User: The target is nucleoside diphosphate kinase.

Target sequence: MAANKERTFIMVKPDGVQRGLVGKIIERFEQKGFKLVALKFTWASKELLEKHYADLSARPFFPGLVNYMNSGPVVPMVWEGLNVVKTGRQMLGATNPADSLPGTIRGDFCIQVGRNIIHGSDAVESAEKEIALWFNEKELVTWTPAAKDWIYE

Starting binder sequence: QRRMSDSEVMRYLNETEMKVVDYLLSERKSLKRKIADYEAGEAPGATEEDYEEAKRRLVEIEREYRAYMEEMRRRVEAQ

Predicted complex (target, then binder):
Amino acid sequence: MAANKERTFIMVKPDGVQRGLVGKIIERFEQKGFKLVALKFTWASKELLEKHYADLSARPFFPGLVNYMNSGPVVPMVWEGLNVVKTGRQMLGATNPADSLPGTIRGDFCIQVGRNIIHGSDAVESAEKEIALWFNEKELVTWTPAAKDWIYE
Amino acid sequence: QRRMSDSEVMRYLNETEMKVVDYLLSERKSLKRKIADYEAGEAPGATEEDYEEAKRRLVEIEREYRAYMEEMRRRVEAQ
Repeated sequence: MAANKERTFIMVKPDGVQRGLVGKIIERFEQKGFKLVALKFTWASKELLEKHYADLSARPFFPGLVNYMNSGPVVPMVWEGLNVVKTGRQMLGATNPADSLPGTIRGDFCIQVGRNIIHGSDAVESAEKEIALWFNEKELVTWTPAAKDWIYE
Repeated sequence: QRRMSDSEVMRYLNETEMKVVDYLLSERKSLKRKIADYEAGEAPGATEEDYEEAKRRLVEIEREYRAYMEEMRRRVEAQ
């Protein structure tokens, strides 16, 4: 796979949507120079969330967790670019906002760990699984930004 | 030998693990508030059965939280 074609899954969680931070988050990824490949506004079905959390399906808290995550709409997105999985995680900041540096999304917009507004893939392998779960192939857009040669050599 | 506290363990959780903890703590807080409101006479739509169910659920949530955090402590301390 070409290094500039790496993709990550980024999702604005219900608290990020309710706080009106979707545009700010998109802006951060665009300003970095990553390419938007897919985006939708959706209220995730319980079936989808059950697949997303499938490794936890035998846990006692699983039904409650699924219901908790089904509490409002989300904005799943796919971003593409060089090292986008690792860089995306760095841009998000630590999962606990109190540990997140100023300049990161969580460091700038969040205070409490339970309200950390956004999800990002941990690794390339999980990104591929998450993208395939949340998007059909036809929803992934093939395009070339006019600015490509100003971002990459 | 001193064990890691819950807050120390939480610093090492991944996104999914932290979401589980967030759910459990949020549910615990919600149940505690529901119980407190009822006991204070500040829950005019709540029945006695709603109150008893909230107490049973709180016991269950506390047990689930403790079990999950102990599991996470073992994983984090083994690294």

Reply: All structures and outcomes here are computed predictions, not experimental measurements.

User: The binder's Glu64, in helix 3, rests against target Pro60 and Phe61. Would the E64M mutant be preferred over the starting design for engaging the target?

Reply: No, the start is predicted to bind far better and remains the running best. The mutant cannot be placed reliably on the target, so there are no contacts to explain the drop.

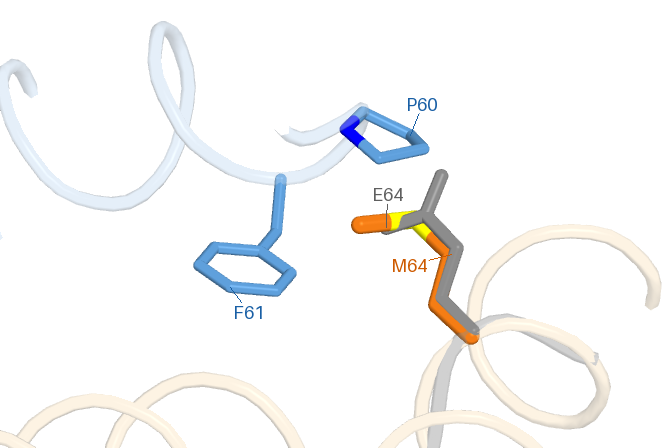
E64M overlaid on the earlier design's pose, with the old side chain gray, the new one orange, and target Pro60 and Phe61 blue. Throughout, dashed lines are the polar contacts of just the one model drawn; the discussion ignores those that don't recur across predictions.

User: The binder's Tyr68, also in helix 3, leans on target Phe61. Does Y68T give better predicted affinity than the running best has?

Reply: No, far poorer predicted affinity. No dependable binding arrangement emerges, perhaps because threonine is too short to replace the packing between two aromatic rings.

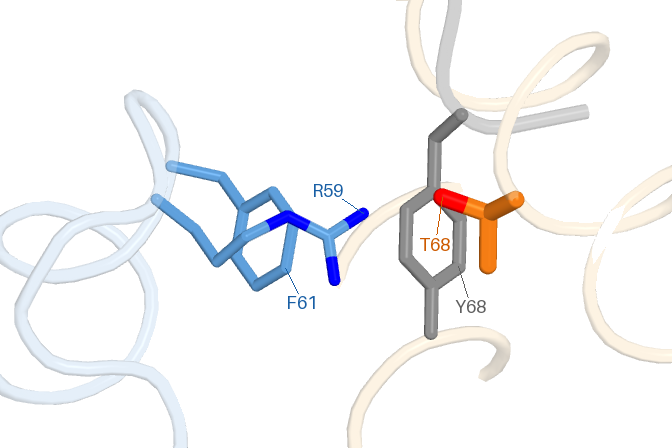
Y68T with target Arg59 and Phe61.

User: In helix 2, binder Lys19 touches target Leu65, Tyr68, Met69 and the similarly charged Lys13. Hypothetically, would K19E make binding worse or better?

Reply: Far better, by prediction, and this mutant becomes the running best. Glu19 packs against target Lys13 and His119 and hydrogen-bonds to Tyr53 and His119. Binder Leu13, Glu15 and Met18 gain contacts with target Thr95, Gly120 and Asn96, respectively. Reversing the charge probably relieves repulsion while giving this polar site a hydrogen-bond acceptor.

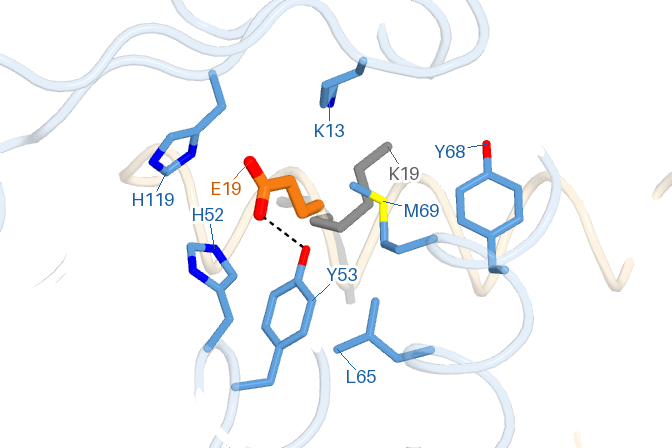
K19E among target Lys13, Tyr53, Leu65, Tyr68, Met69 and His119.

User: Binder Tyr23, in helix 2, lies across target Phe61, Gly64, Leu65 and Tyr68. Relative to the running best, would Y23E be expected to raise or lower binding?

Reply: Lower it, most likely, and by a lot. The mutant's position on the target is uncertain. A charged carboxylate is presumably a poor substitute for a ring on this largely nonpolar patch.

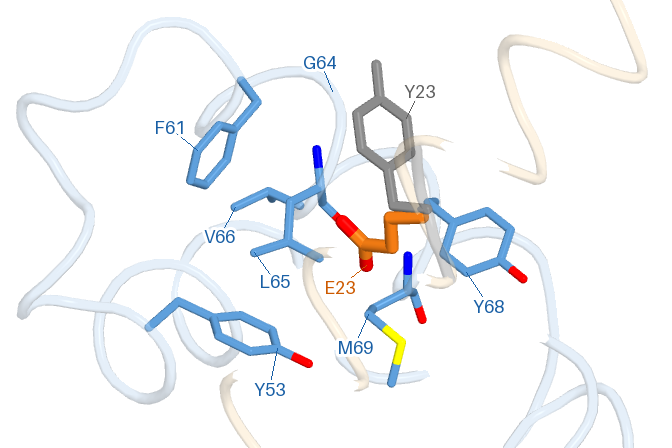
Y23E overlaid on the earlier design's pose, near target Phe61, Gly64, Leu65 and Tyr68.

User: In helix 2, binder Glu15 forms a salt bridge with target Arg106, hydrogen-bonds to the Gly120 backbone and touches Thr95 and Asp122. Binder Glu27 has no lasting contact. Does E15F/E27D make the modelled binder stickier?

Reply: No, it is predicted to be much less sticky. Phe15 meets target Arg89, Leu92, Thr95, Gly120 and Asp122 but gives up the salt bridge and the Gly120 hydrogen bond. Asp27 still has no steady partner. The lost polar bonds are the likelier cause, though the mutations are not separated.

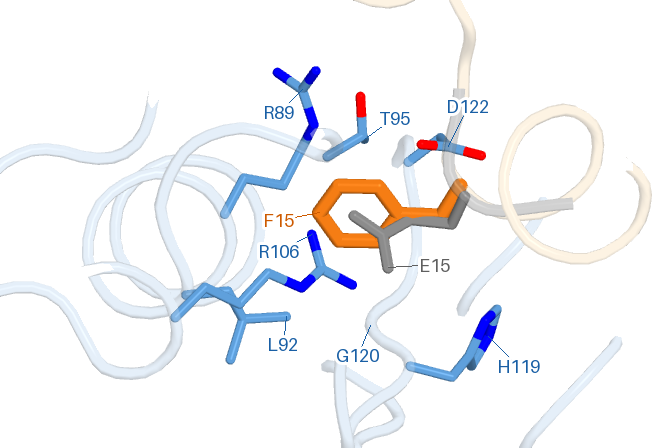
E15F with target Arg89, Leu92, Thr95, Arg106, Gly120 and Asp122.

User: Binder Tyr23 and Glu64 both touch target Phe61 and its neighbours. Do the predictions make Y23F/E64K worth pursuing for binding?

Reply: No, it is predicted to bind worse. Phe23 keeps target Gly64, Leu65 and Tyr68, and Lys64 keeps target Pro60, but both lose Phe61. Leaving that ring less covered may be the cost, and either mutation could be responsible.

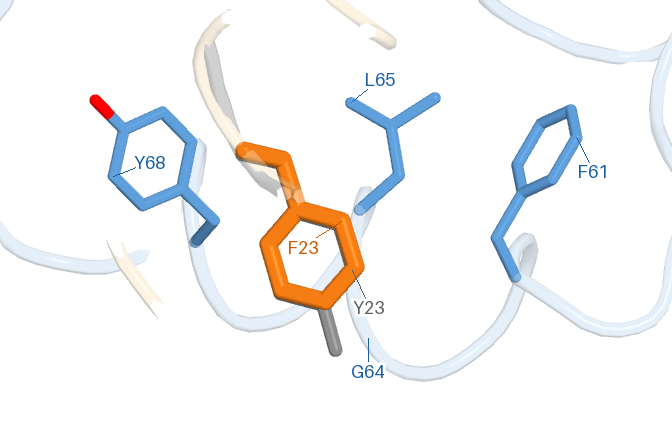
Y23F with target Phe61, Gly64, Leu65 and Tyr68.

User: E15N replaces the binder glutamate that pairs with target Arg106. Would this mutant be preferred over the running best?

Reply: No, neither is predicted to bind better, so Glu15 stays. Asn15 hydrogen-bonds to target Arg106, Asp122 and the Gly120 backbone. This suggests that a neutral side chain with suitable hydrogen bonds can stand in for the salt bridge.

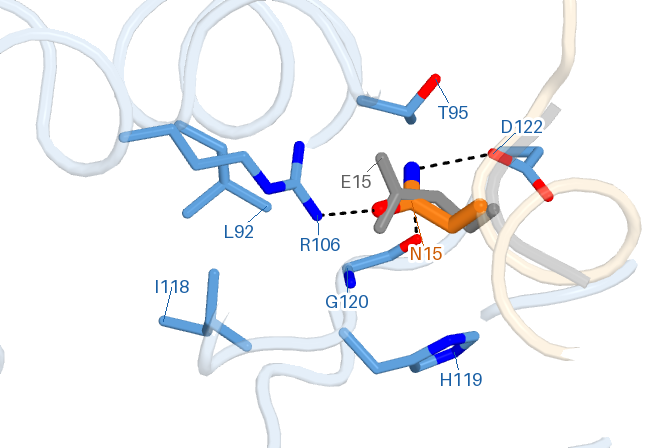
E15N with target Arg106, Gly120 and Asp122.

User: The backbone of binder Leu13, in a loop, hydrogen-bonds to target Thr95, and binder Thr16, in helix 2, touches target Tyr53. Does L13T/T16S give better predicted affinity?

Reply: No, the computed affinity is poorer. Thr13 hydrogen-bonds to target Thr95, while Ser16 bonds to target Asp122 and leaves Tyr53. Binder Met18 also loses target Asn96. The new polar bonds may not repay the lost packing, but neither mutation can be singled out.

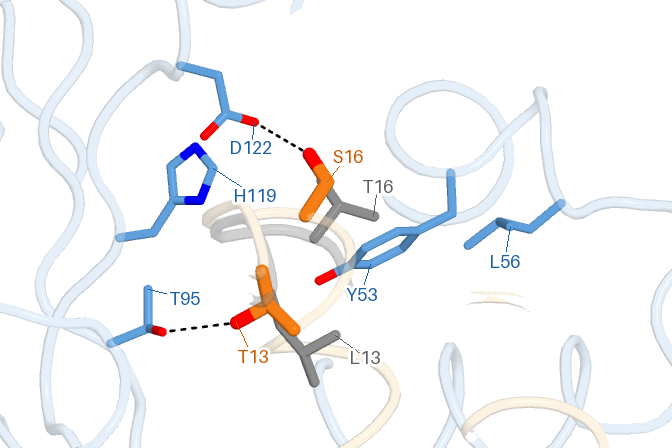
L13T/T16S with target Tyr53, Thr95 and Asp122.

User: In helix 2, binder Met18 sits against target Thr95, Asn96 and Val113, and binder Val20 against target Phe61. Hypothetically, would M18H/V20L make binding worse or better?

Reply: Worse, as modelled. His18 hydrogen-bonds to target Thr95 but loses Asn96 and Val113, and Leu20 shifts to target Leu56, Arg59 and Leu65. Binder Leu13 and Glu15 also lose hydrogen bonds. Together, the changed shapes may disturb how the helix sits.

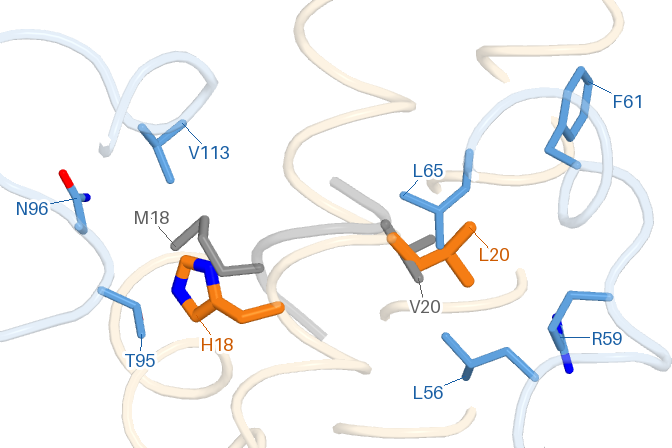
M18H/V20L with target Leu56, Arg59, Phe61, Leu65, Thr95, Asn96 and Val113.

User: Binder Arg11, in helix 1, forms a salt bridge with target Asp99, and binder Glu19 hydrogen-bonds to target Tyr53 and His119. Would R11I/E19G be expected to raise or lower binding?

Reply: It is expected to lower it. Ile11 only grazes target Asn96, and Gly19 scarcely reaches target Lys13 and Leu65. Both polar anchors disappear, and glycine may also loosen the helix, so the loss could come from either site.

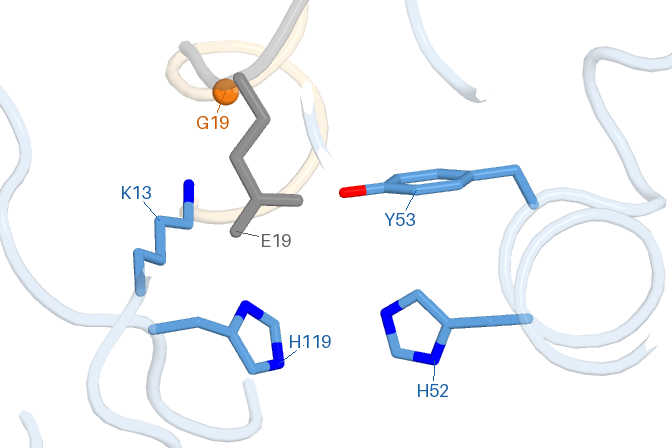
E19G with target Lys13, His52, Tyr53 and His119.

User: R11N/V20W changes the binder arginine paired with target Asp99 and the valine resting on target Phe61. Does it make the modelled binder stickier?

Reply: No, less sticky in the predictions. Asn11 holds target Asp99 by a hydrogen bond, and Trp20 spreads over target Leu56, Arg59, Phe61, Phe62 and Leu65. However, binder Leu13, Met18 and Tyr23 lose contacts. The bulky ring may displace its neighbours, or the missing salt bridge may matter.

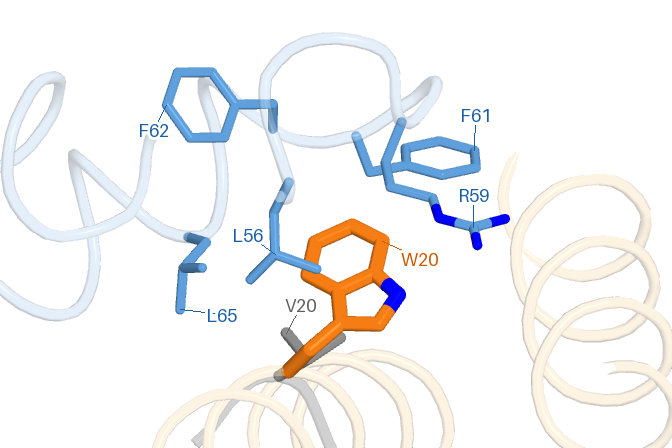
V20W with target Leu56, Arg59, Phe61, Phe62 and Leu65.

User: Binder Lys29, in helix 2, has no persistent target contact, while binder Glu64 touches target Pro60 and Phe61. Is K29R/E64L worth pursuing for binding?

Reply: Yes, it is predicted to bind better, and both mutations join K19E in the running best. Arg29 reaches target Gln112 and hydrogen-bonds to the Val113 backbone, while Leu64 keeps target Pro60 and Phe61. Binder Asp22 gains a hydrogen bond to the target's Gly114 backbone and binder Leu25 meets Val113, though binder Tyr23 loses Phe61. Arginine's reach may extend the interface, and leucine may fit the nonpolar patch. Neither earns sole credit, and the E64M result, obtained with Lys19 still present, cautions that hydrophobicity alone is not enough.

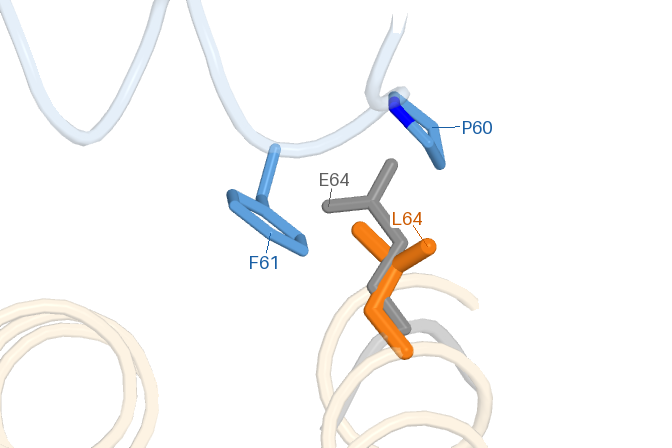
E64L with target Pro60 and Phe61.

User: Binder Glu19 still hydrogen-bonds to target Tyr53 and His119. Would E19Y be preferred over the running best?

Reply: No, the running best is predicted to bind far better. Tyr19 lodges among target Lys13, Tyr53, Leu65, Tyr68 and Met69, bonding to the Met69 backbone. The glutamate's hydrogen bonds vanish, and binder Asp22 loses its bonds to target Lys13 and Gly114. A large neutral ring probably disrupts this polar network.

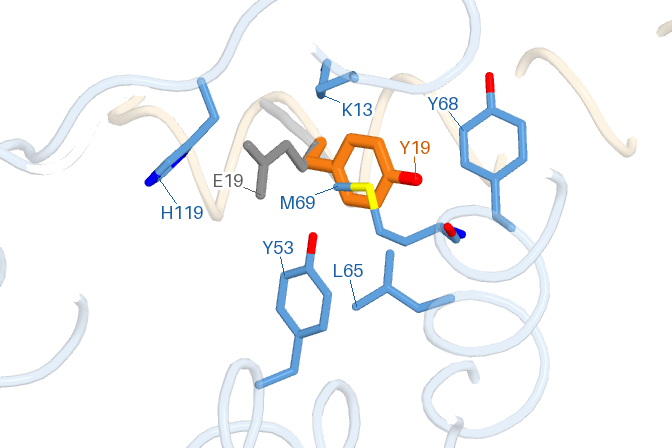
E19Y with target Lys13, Tyr53, Leu65, Tyr68, Met69 and His119.

User: Y68Q replaces the binder tyrosine lying against target Phe61. Does it give better predicted affinity?

Reply: No, much poorer predicted affinity. Gln68 still touches target Phe61 and adds a hydrogen bond to Arg59, so the contacts alone do not explain the drop. Taken with Y68T, it suggests that the broad aromatic surface matters.

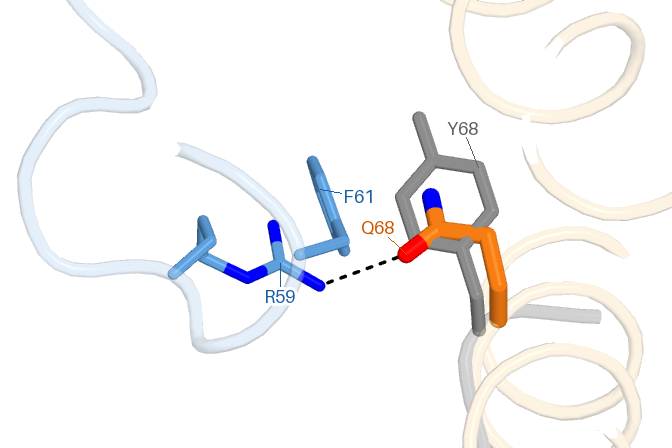
Y68Q with target Arg59 and Phe61.

User: Binder Val21, in helix 2, only brushes target Val113. Hypothetically, would V21N make binding worse or better?

Reply: Far worse, by prediction, with no trustworthy bound structure. So slight a contact hardly accounts for that. Valine may instead support the binder's own fold in a way that polar asparagine cannot.

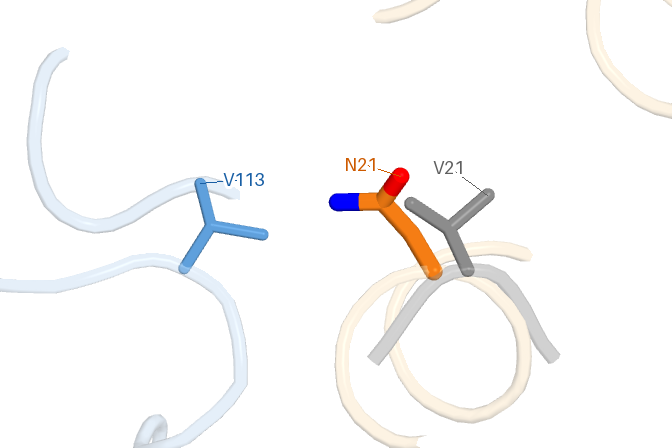
V21N overlaid on the earlier design's pose, beside target Val113.

User: Binder Met18 nestles against target Thr95, Asn96 and Val113. Would M18Y be expected to raise or lower binding?

Reply: It is expected to lower it sharply. Tyr18 hydrogen-bonds to the backbones of target Thr95 and Val113 and touches Asn116, but leaves Asn96. Binder Asp22, Leu25 and Arg29 lose interactions with target Gly114, Val113 and Gln112, respectively. A rigid ring seems to fit less well than flexible methionine, consistent with M18H/V20L.

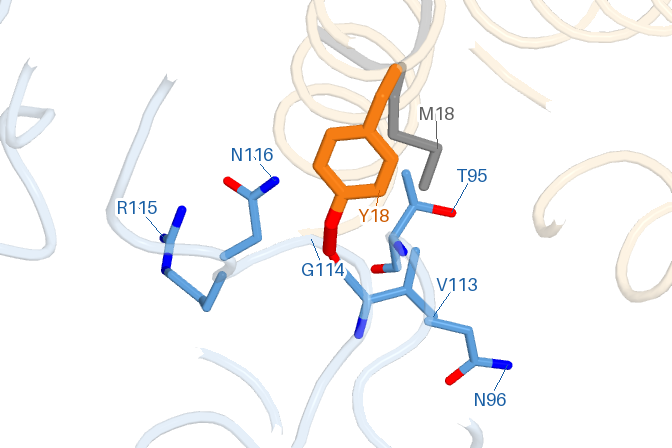
M18Y with target Thr95, Asn96, Val113, Gly114 and Asn116.

User: E19D shortens the binder side chain that bonds to target Tyr53 and His119. Does it make the modelled binder stickier?

Reply: No, it is predicted to be about equally sticky, so Glu19 stays. Asp19 keeps the hydrogen bond to target Tyr53 and trades His119 for a salt bridge with Lys13. Either carboxylate apparently suits this site.

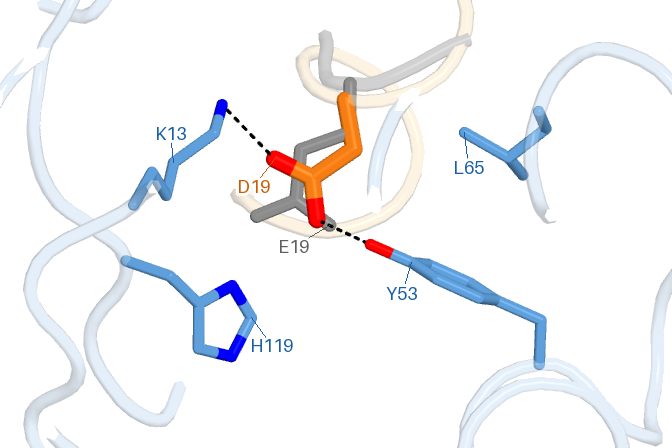
E19D with target Lys13, Tyr53 and His119.

User: Binder Asp22, in helix 2, forms a salt bridge with target Lys13 and hydrogen-bonds to the Gly114 backbone. Is D22K worth pursuing for binding?

Reply: No, it is predicted to bind far worse. Lys22 still touches target Gly114 but loses both bonds and brings a positive charge near Lys13. Binder Glu19 picks up a salt bridge to that lysine, yet binder Glu15, Leu25 and Arg29 lose contacts. Repulsion is the likely cause, echoing the original Lys19.

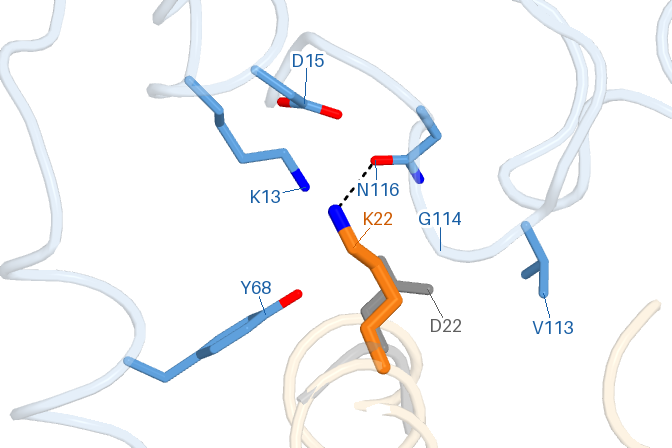
D22K with target Lys13, Val113 and Gly114.

User: Which design comes out best overall?

Reply: The K19E/K29R/E64L mutant, which has a confidently modelled interface and is predicted to bind far better than the start.

Its sequence: QRRMSDSEVMRYLNETEMEVVDYLLSERRSLKRKIADYEAGEAPGATEEDYEEAKRRLVEIERLYRAYMEEMRRRVEAQ

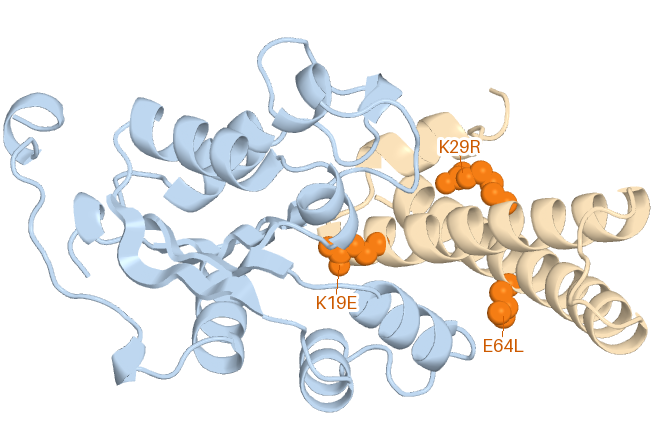
The whole final complex, with the target pale blue, the binder pale orange and the side chains changed by K19E/K29R/E64L as orange spheres.

User: What does this target want from a binder?

Reply: The predictions favor an interface carried by binder helix 2, with acidic residues near target Lys13: glutamate or aspartate at 19 and aspartate at 22. Position 15 suits a hydrogen-bonding partner for target Arg106 and Gly120, either glutamate or asparagine.

Around that polar core, they favor flexible Met18, compact Val20 and Val21, and tyrosines at binder positions 23 and 68 to cover the target's Phe61 and Leu65 patch. Binder Arg29 and Leu64 are favored as a pair. The case for keeping binder Arg11, Thr16 and Val20 rests only on double mutants.

The predictions disfavor lysine at binder positions 19 or 22, rings at 15, 18 or 19, asparagine at 21, methionine at 64 in the starting design, and smaller polar replacements for either interface tyrosine. Added contacts tend not to help when they displace the existing polar bonds and packing.